A binder for this site had to suit two kinds of chemistry at once. The target, a phage protein from Desulfobacteraceae, presented hydrophobic side chains that favor burial beside loops rich in acidic residues that favor water or a polar partner. Every structure and outcome described here was computed, and no affinity was measured.

Target sequence: MTTSLQLIEQIRTALANDTAVTAWCVEHFGKPHTVFIDVDERHPPDPSTDYPAIVVTGLSQVRGDSHRDLAWELEIGVGVVNEEIVESGNTKTMTGFCQAETLRELAENAIYRAGIGSVTTRAESGSASFFPLFISGSVIPITQLKSTRRAMPV

Starting binder, a 125-residue nanobody: QVQLVESGGGSVQAGGSLRLSCAASGKTFSTIMYGWFRQAPGKEREGVAALFVDSGETYYADSVKGRFTVSLDNAKNTVYLQMNSLKPEDTALYYCAALVINSGGRAWPRFIAYWGQGTQVTVSA

Computed backbone of the complex, before any changes:
Amino acid sequence: MTTSLQLIEQIRTALANDTAVTAWCVEHFGKPHTVFIDVDERHPPDPSTDYPAIVVTGLSQVRGDSHRDLAWELEIGVGVVNEEIVESGNTKTMTGFCQAETLRELAENAIYRAGIGSVTTRAESGSASFFPLFISGSVIPITQLKSTRRAMPV
Amino acid sequence: QVQLVESGGGSVQAGGSLRLSCAASGKTFSTIMYGWFRQAPGKEREGVAALFVDSGETYYADSVKGRFTVSLDNAKNTVYLQMNSLKPEDTALYYCAALVINSGGRAWPRFIAYWGQGTQVTVSA
Repeated sequence: MTTSLQLIEQIRTALANDTAVTAWCVEHFGKPHTVFIDVDERHPPDPSTDYPAIVVTGLSQVRGDSHRDLAWELEIGVGVVNEEIVESGNTKTMTGFCQAETLRELAENAIYRAGIGSVTTRAESGSASFFPLFISGSVIPITQLKSTRRAMPV
Repeated sequence: QVQLVESGGGSVQAGGSLRLSCAASGKTFSTIMYGWFRQAPGKEREGVAALFVDSGETYYADSVKGRFTVSLDNAKNTVYLQMNSLKPEDTALYYCAALVINSGGRAWPRFIAYWGQGTQVTVSA
């Protein structure tokens, strides 16, 4: 039986070790991402060392399962710092917004590639920006069927 | 909870300088970043400058790079915006903002932004 702590460790490992996330971050930021299991309010992520960042902000058990299905909601966030604005025609693009959205998708896919939970359930997402910090996040439903089948990577 | 009070706005001729102050009070230890934003009449609010509290790193919009400097006096919990070589295009209502970690939020972003009332800067040709 998977405890919440065992599941958190699986999630941390999946996010920290995913080669697609690392490769993209090195290409776009010159360094790998940093994974946080929540954040320390007194020592928040530091732009010089910790961004791009992926943060596990919550894992909660979801109501409605009384008989052996394990249902969870995983909350993750990602953040990048980028002050670049690219103008092309009548379009102004905050590069950091696009990067945060890409990093969120990469983080979701790292979870899916690790075989954690169902890939058929739609994640909820949202974003925020506070120049030059760009944040995106997901609430990922995780359903682990007991015993007989594992989710397959796509 | 963080309260922010701006001061130092006013009128100046093009090429002049102003220094804005933003006094922060309340639960400031959770603040990760202070920012200066501005809004000119008929335009969207835009970010101008930001300072990350822990590292001291600063960031600027391209339109103000080399002219504006943001700084923090931790002892006074006061954020400054030094504005040099002012142009008429810099005329706007300037806001101080603090980005604080929200311990009770669902899903990222887990932040709350607190805003000051704004201080007017007017730059005449």

Residues are numbered sequentially along each chain, without an antibody numbering scheme. Each candidate was built on and compared with the reference, the best design up to that point.

The first candidate carried F52W in CDR2, the binder's second variable loop, where Phe52 lay against the target's Pro47 and Val81. When F52W was applied, contact with the target was predicted to weaken sharply. No reliable bound arrangement emerged, so contacts could not explain the loss. The larger indole ring may have fitted poorly in this particular sequence background.

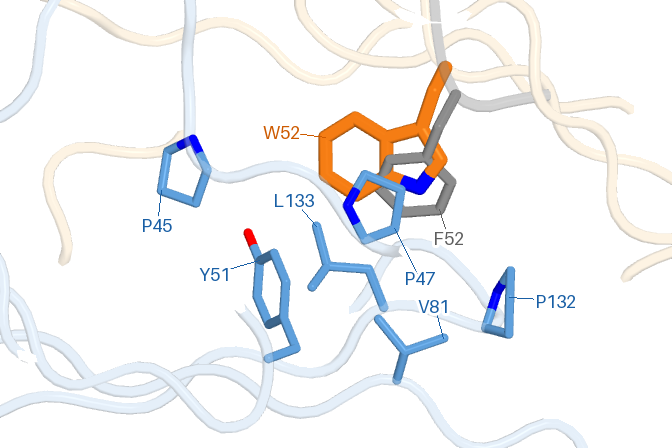
F52W near the target's Pro47, Val81 and Pro132, with the old side chain in gray, the new one in orange and target residues in blue. In every panel, a dashed line is a polar contact in that particular model; only those that persist from model to model count as bonds in the text.

L99E changed a CDR3 leucine that rested on the target's Phe130. For predicted binding, L99E was very harmful. The binder could no longer be placed with confidence, plausibly because burying a carboxylate against an aromatic ring strips away water without supplying a compensating partner.

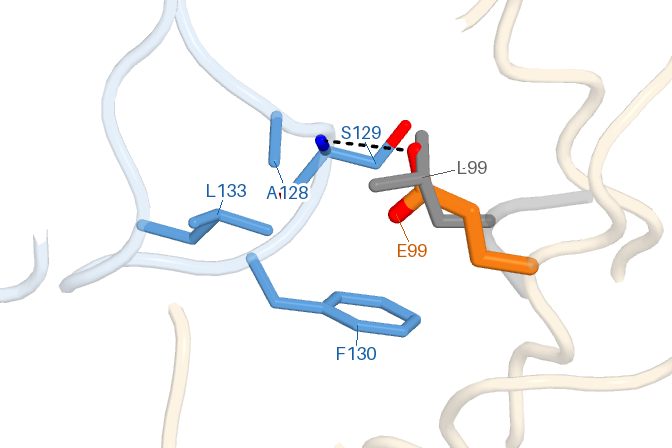
L99E beside the target's Phe130 and Leu133.

L99S put a small polar residue in place of the same leucine over the target's Phe130. After L99S, the binder was predicted to hold on far more loosely than the reference. Its placement was again uncertain. Serine is uncharged, so the two results together suggested that losing leucine's hydrophobic bulk was damaging in itself.

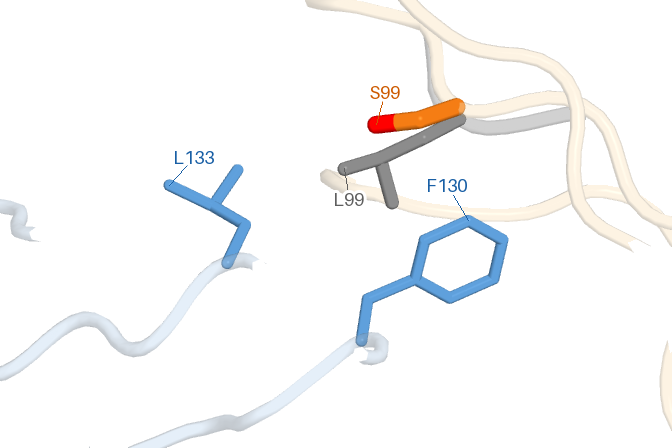
L99S laid onto the earlier design's pose, with the target's Phe130 and Leu133.

Y59K/R110Q altered CDR2's Tyr59, which touched the target's Val81, Glu83 and Pro132, and CDR3's Arg110, which had no consistent partner. The prediction for Y59K/R110Q: a much worse binder. No dependable complex was obtained. Losing the tyrosine's broad ring seemed the likelier cause, although the replacements were not tested separately.

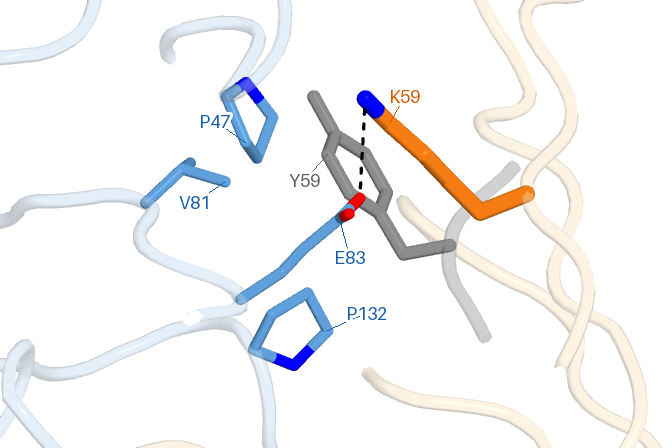
Y59K among the target's Val81, Glu83 and Pro132.

E57K reversed the charge of a CDR2 glutamate lying against the target's Ser48. For the E57K variant, binding was expected to be stronger than the reference's. Lys57 kept that contact, while the binder's Ile32 reached the target's Pro47 and the binder's Asp54 gained a backbone hydrogen bond to the target's Asp46. The binder's Trp108 lost some strand contacts. No new salt bridge appeared, so the benefit may have come from a better general charge match with the acidic loop. E57K was carried forward.

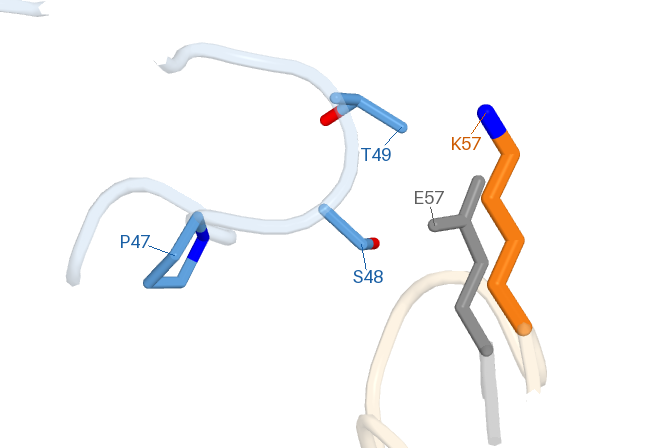
E57K alongside the target's Pro47, Ser48 and Thr49.

F111P replaced a CDR3 phenylalanine that covered the target's strand residues Leu133 and Ile135. With F111P applied, modelled contact with the target weakened greatly. No convincing pose remained. Proline offers much less hydrophobic surface and also constrains the backbone, and either effect could have been responsible.

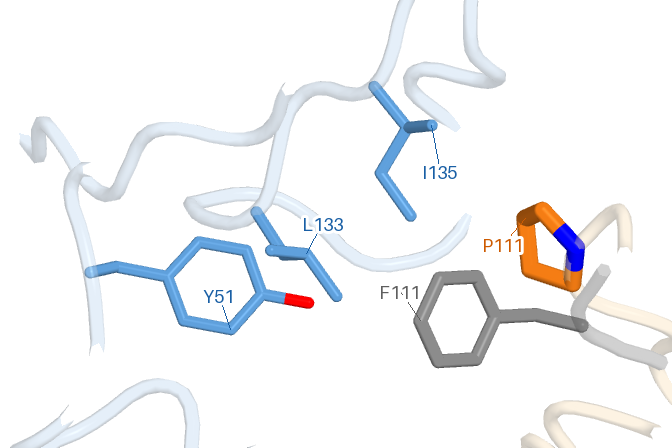
F111P near the target's Tyr51, Leu133 and Ile135.

Y59H returned to the binder's Tyr59, which now touched the target's Ser48, Val81, Glu83 and Pro132. For binding to the target, Y59H was computed to be severely harmful. His59 lost Ser48 but kept the other partners and even hydrogen-bonded to Glu83. Elsewhere, the recently gained contacts of the binder's Ile32 and Asp54 disappeared. The smaller, more polar ring may have supported this region less well, but the contacts did not fully explain so large a drop.

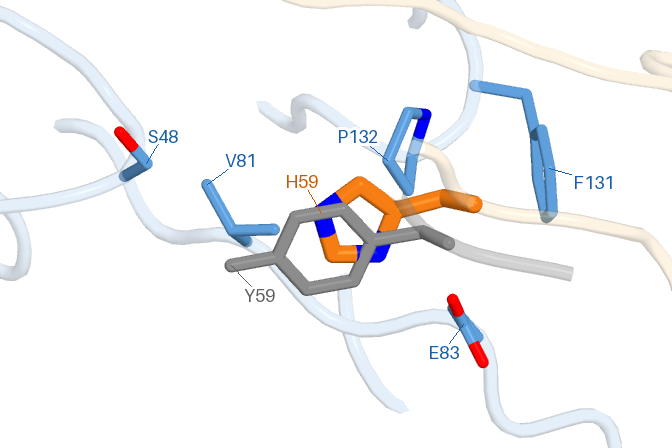
Y59H with the target's Ser48, Val81, Glu83 and Pro132.

V53G/W108S shrank CDR2's Val53, which only grazed the target's Asp46, and CDR3's Trp108, then lying across the target's Glu124, Ser125, Gly126 and Gly137. After V53G/W108S, the predicted grip was far looser than the reference's. The binder had no well-defined position. Serine probably could not cover the surface that a flat indole had, though glycine might also have made CDR2 too flexible.

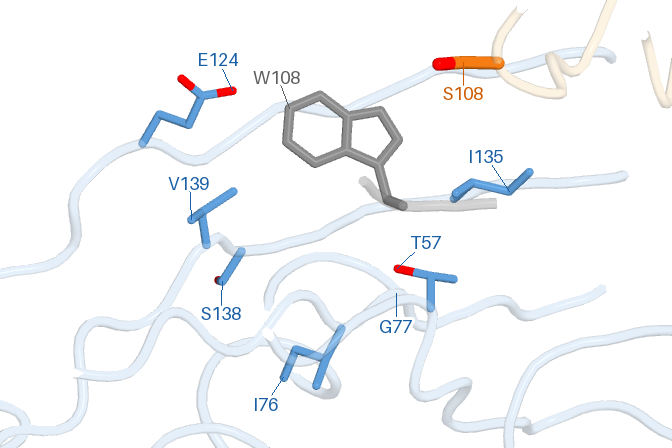
W108S laid onto the earlier design's pose, with the target's Thr57, Gly77, Glu124 and Ile135.

I32Y/D54N changed CDR1's Ile32, which touched the target's Pro44 and Pro47, and CDR2's Asp54, whose backbone hydrogen bond to the target's Asp46 came with like charges close together. The computed verdict on I32Y/D54N: a better binder. Tyr32 retained Pro44 and formed hydrogen bonds to the target's Tyr51 and the backbone of its Pro45. Asn54 merely brushed the target's Arg42 and Pro44. New hydrogen bonds and relief of charge repulsion could each have helped, and both replacements joined E57K in the reference.

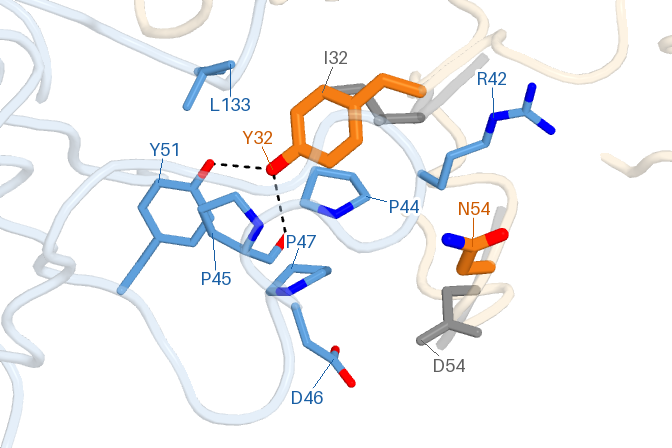
I32Y/D54N beside the target's Pro44, Pro45, Asp46 and Tyr51.

Y34M/F52W replaced CDR1's Tyr34, at the fringe of the target's Phe130, and CDR2's Phe52, which still touched the target's Pro47 but no longer its Val81. For this variant, binding was expected to be on par with the reference's, and the pair was not kept. Trp52 spanned the target's Pro47, Val81 and Pro132, while Met34 stayed peripheral. The earlier penalty for tryptophan thus appeared to depend on context, with either the accumulated replacements or Y34M making it tolerable.

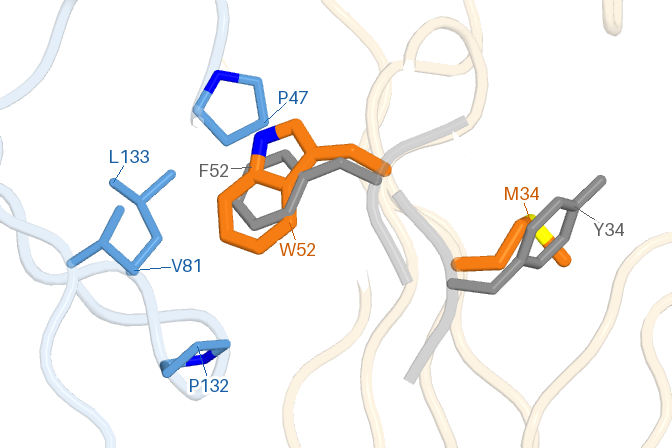
Y34M/F52W with the target's Pro47, Val81, Pro132 and Leu133.

Y32T/A98V exchanged the binder's Tyr32, hydrogen-bonded to the target's Pro45 and Tyr51, and CDR3's Ala98, which scarcely reached the target's Phe130. When Y32T/A98V was applied, contact was predicted to weaken. The binder shifted, Thr32 settled on the target's Pro47 without those hydrogen bonds, and Val98 found no lasting partner. Threonine was probably too short to stand in for tyrosine, though valine could have contributed.

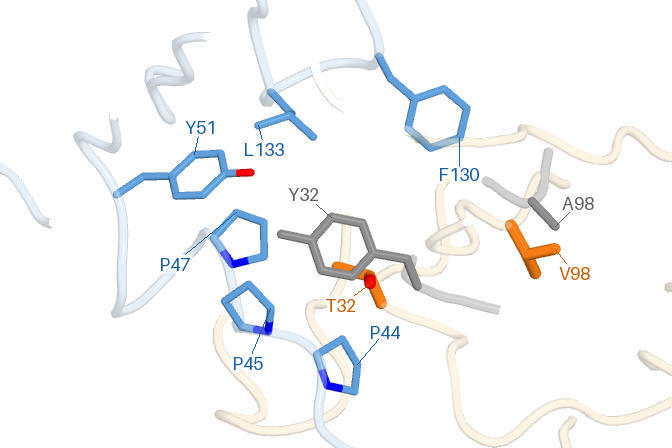
Y32T/A98V with the target's Pro45, Pro47, Tyr51 and Phe130.

M33I changed a CDR1 methionine nestled against the target's Phe130 and Leu133. For predicted binding, M33I was beneficial. Ile33 kept the same partners, while the binder's Tyr32 and Phe52 gained packing against the target's Pro45 and Pro132, respectively, and some contact with the target's Glu83 was lost. A branched, less flexible side chain may have filled this hydrophobic spot at a lower cost in conformational freedom. M33I entered the reference.

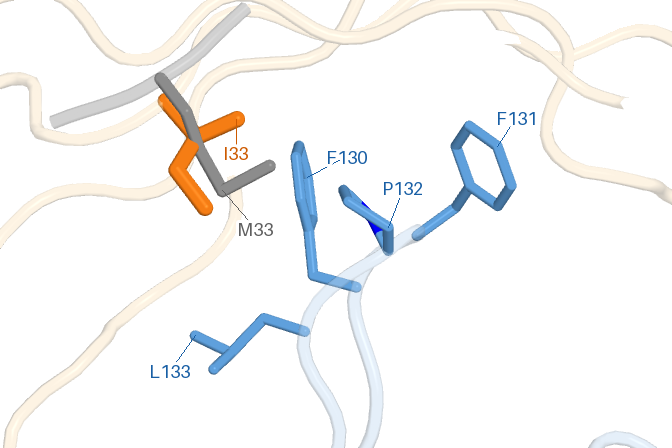
M33I against the target's Phe130, Phe131, Pro132 and Leu133.

A50M enlarged a CDR2 alanine that abutted the target's Phe131. After A50M, the modelled binder held on much more loosely than the reference. Met50 reached both Phe130 and Phe131 of the target, but the binder's Phe37 lost Phe131, its Phe111 lost the target's Leu133, and its Arg106 lost a salt bridge. The extra bulk probably disturbed an already close fit.

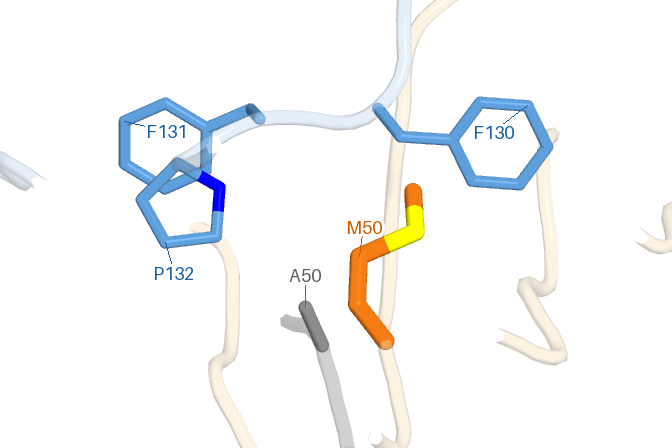
A50M next to the target's Phe130, Phe131 and Pro132.

R106P replaced the CDR3 arginine that formed that salt bridge, with the target's Glu75. The prediction for R106P: essentially no change in binding. Pro106 made no persistent contact, and CDR3 lost some strand packing while its Ser103 reached the target's Asp40. The salt bridge may have contributed little, as is common when water competes for the charges. Arg106 stayed.

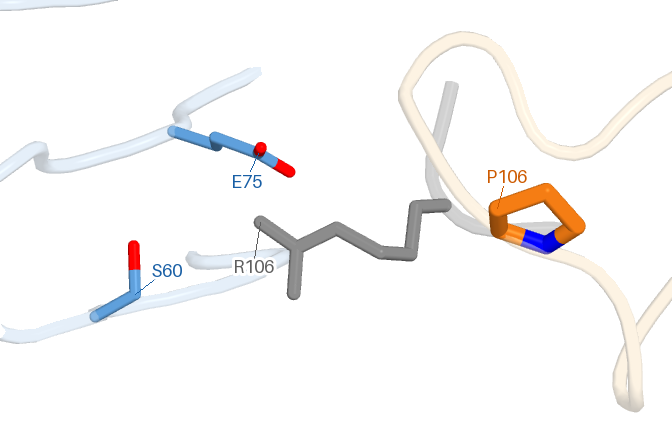
R106P near the target's Ser60 and Glu75.

N102S altered a CDR3 asparagine with no regular partner on the target. For the N102S variant, expected binding was about level with the reference's. Ser102 likewise stayed out of contact, which probably explained the indifference, and the reference was retained.

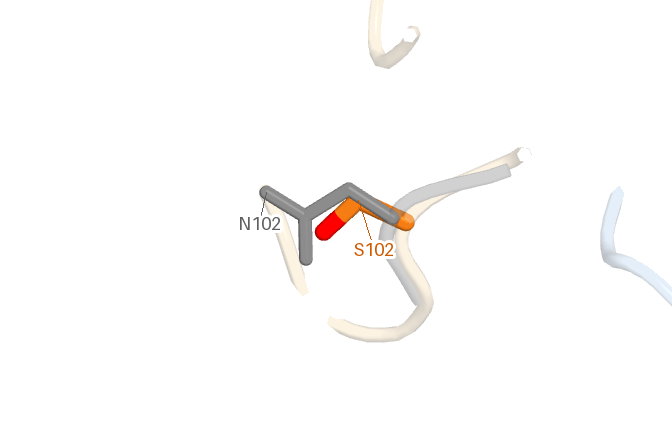
N102S, with no target residue close enough to be drawn.

The best design overall was therefore I32Y/M33I/D54N/E57K. Its interface was modelled with confidence, and its predicted binding was far better than that of the starting nanobody.

Final sequence: QVQLVESGGGSVQAGGSLRLSCAASGKTFSTYIYGWFRQAPGKEREGVAALFVNSGKTYYADSVKGRFTVSLDNAKNTVYLQMNSLKPEDTALYYCAALVINSGGRAWPRFIAYWGQGTQVTVSA

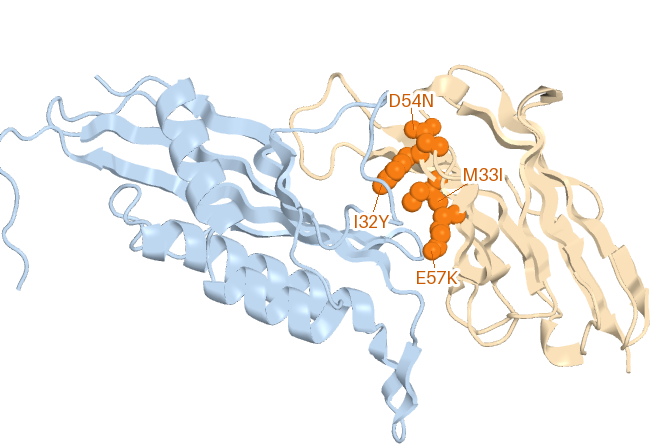
The whole final complex, with the target in pale blue, the binder in pale orange and the side chains of I32Y/M33I/D54N/E57K as orange spheres.

Taken together, the predictions favored a close hydrophobic fit around the target's Phe130, Phe131, Leu133 and Ile135. On the binder, that meant aliphatic side chains at 33 and 99, a small residue at 50 and an aromatic ring at 111, supported by the untested framework residue Phe37. The binder's Trp108 covered the neighboring strands, although its contribution was never isolated. Along the target's loop from Pro44 to Tyr51, the favored binder combined a hydrogen-bonding tyrosine at 32 with a neutral residue at 54 and a lysine at 57, while its Tyr59 bridged across to the target's Val81 and Pro132.

Binder positions 102 and 106 tolerated the replacements tried, and tryptophan at 52 depended on its background. The predictions argued against polar or charged residues at 99, proline at 111, extra bulk at 50, giving up the large rings at 59 and probably 108, and acidic side chains facing the target's acidic loop.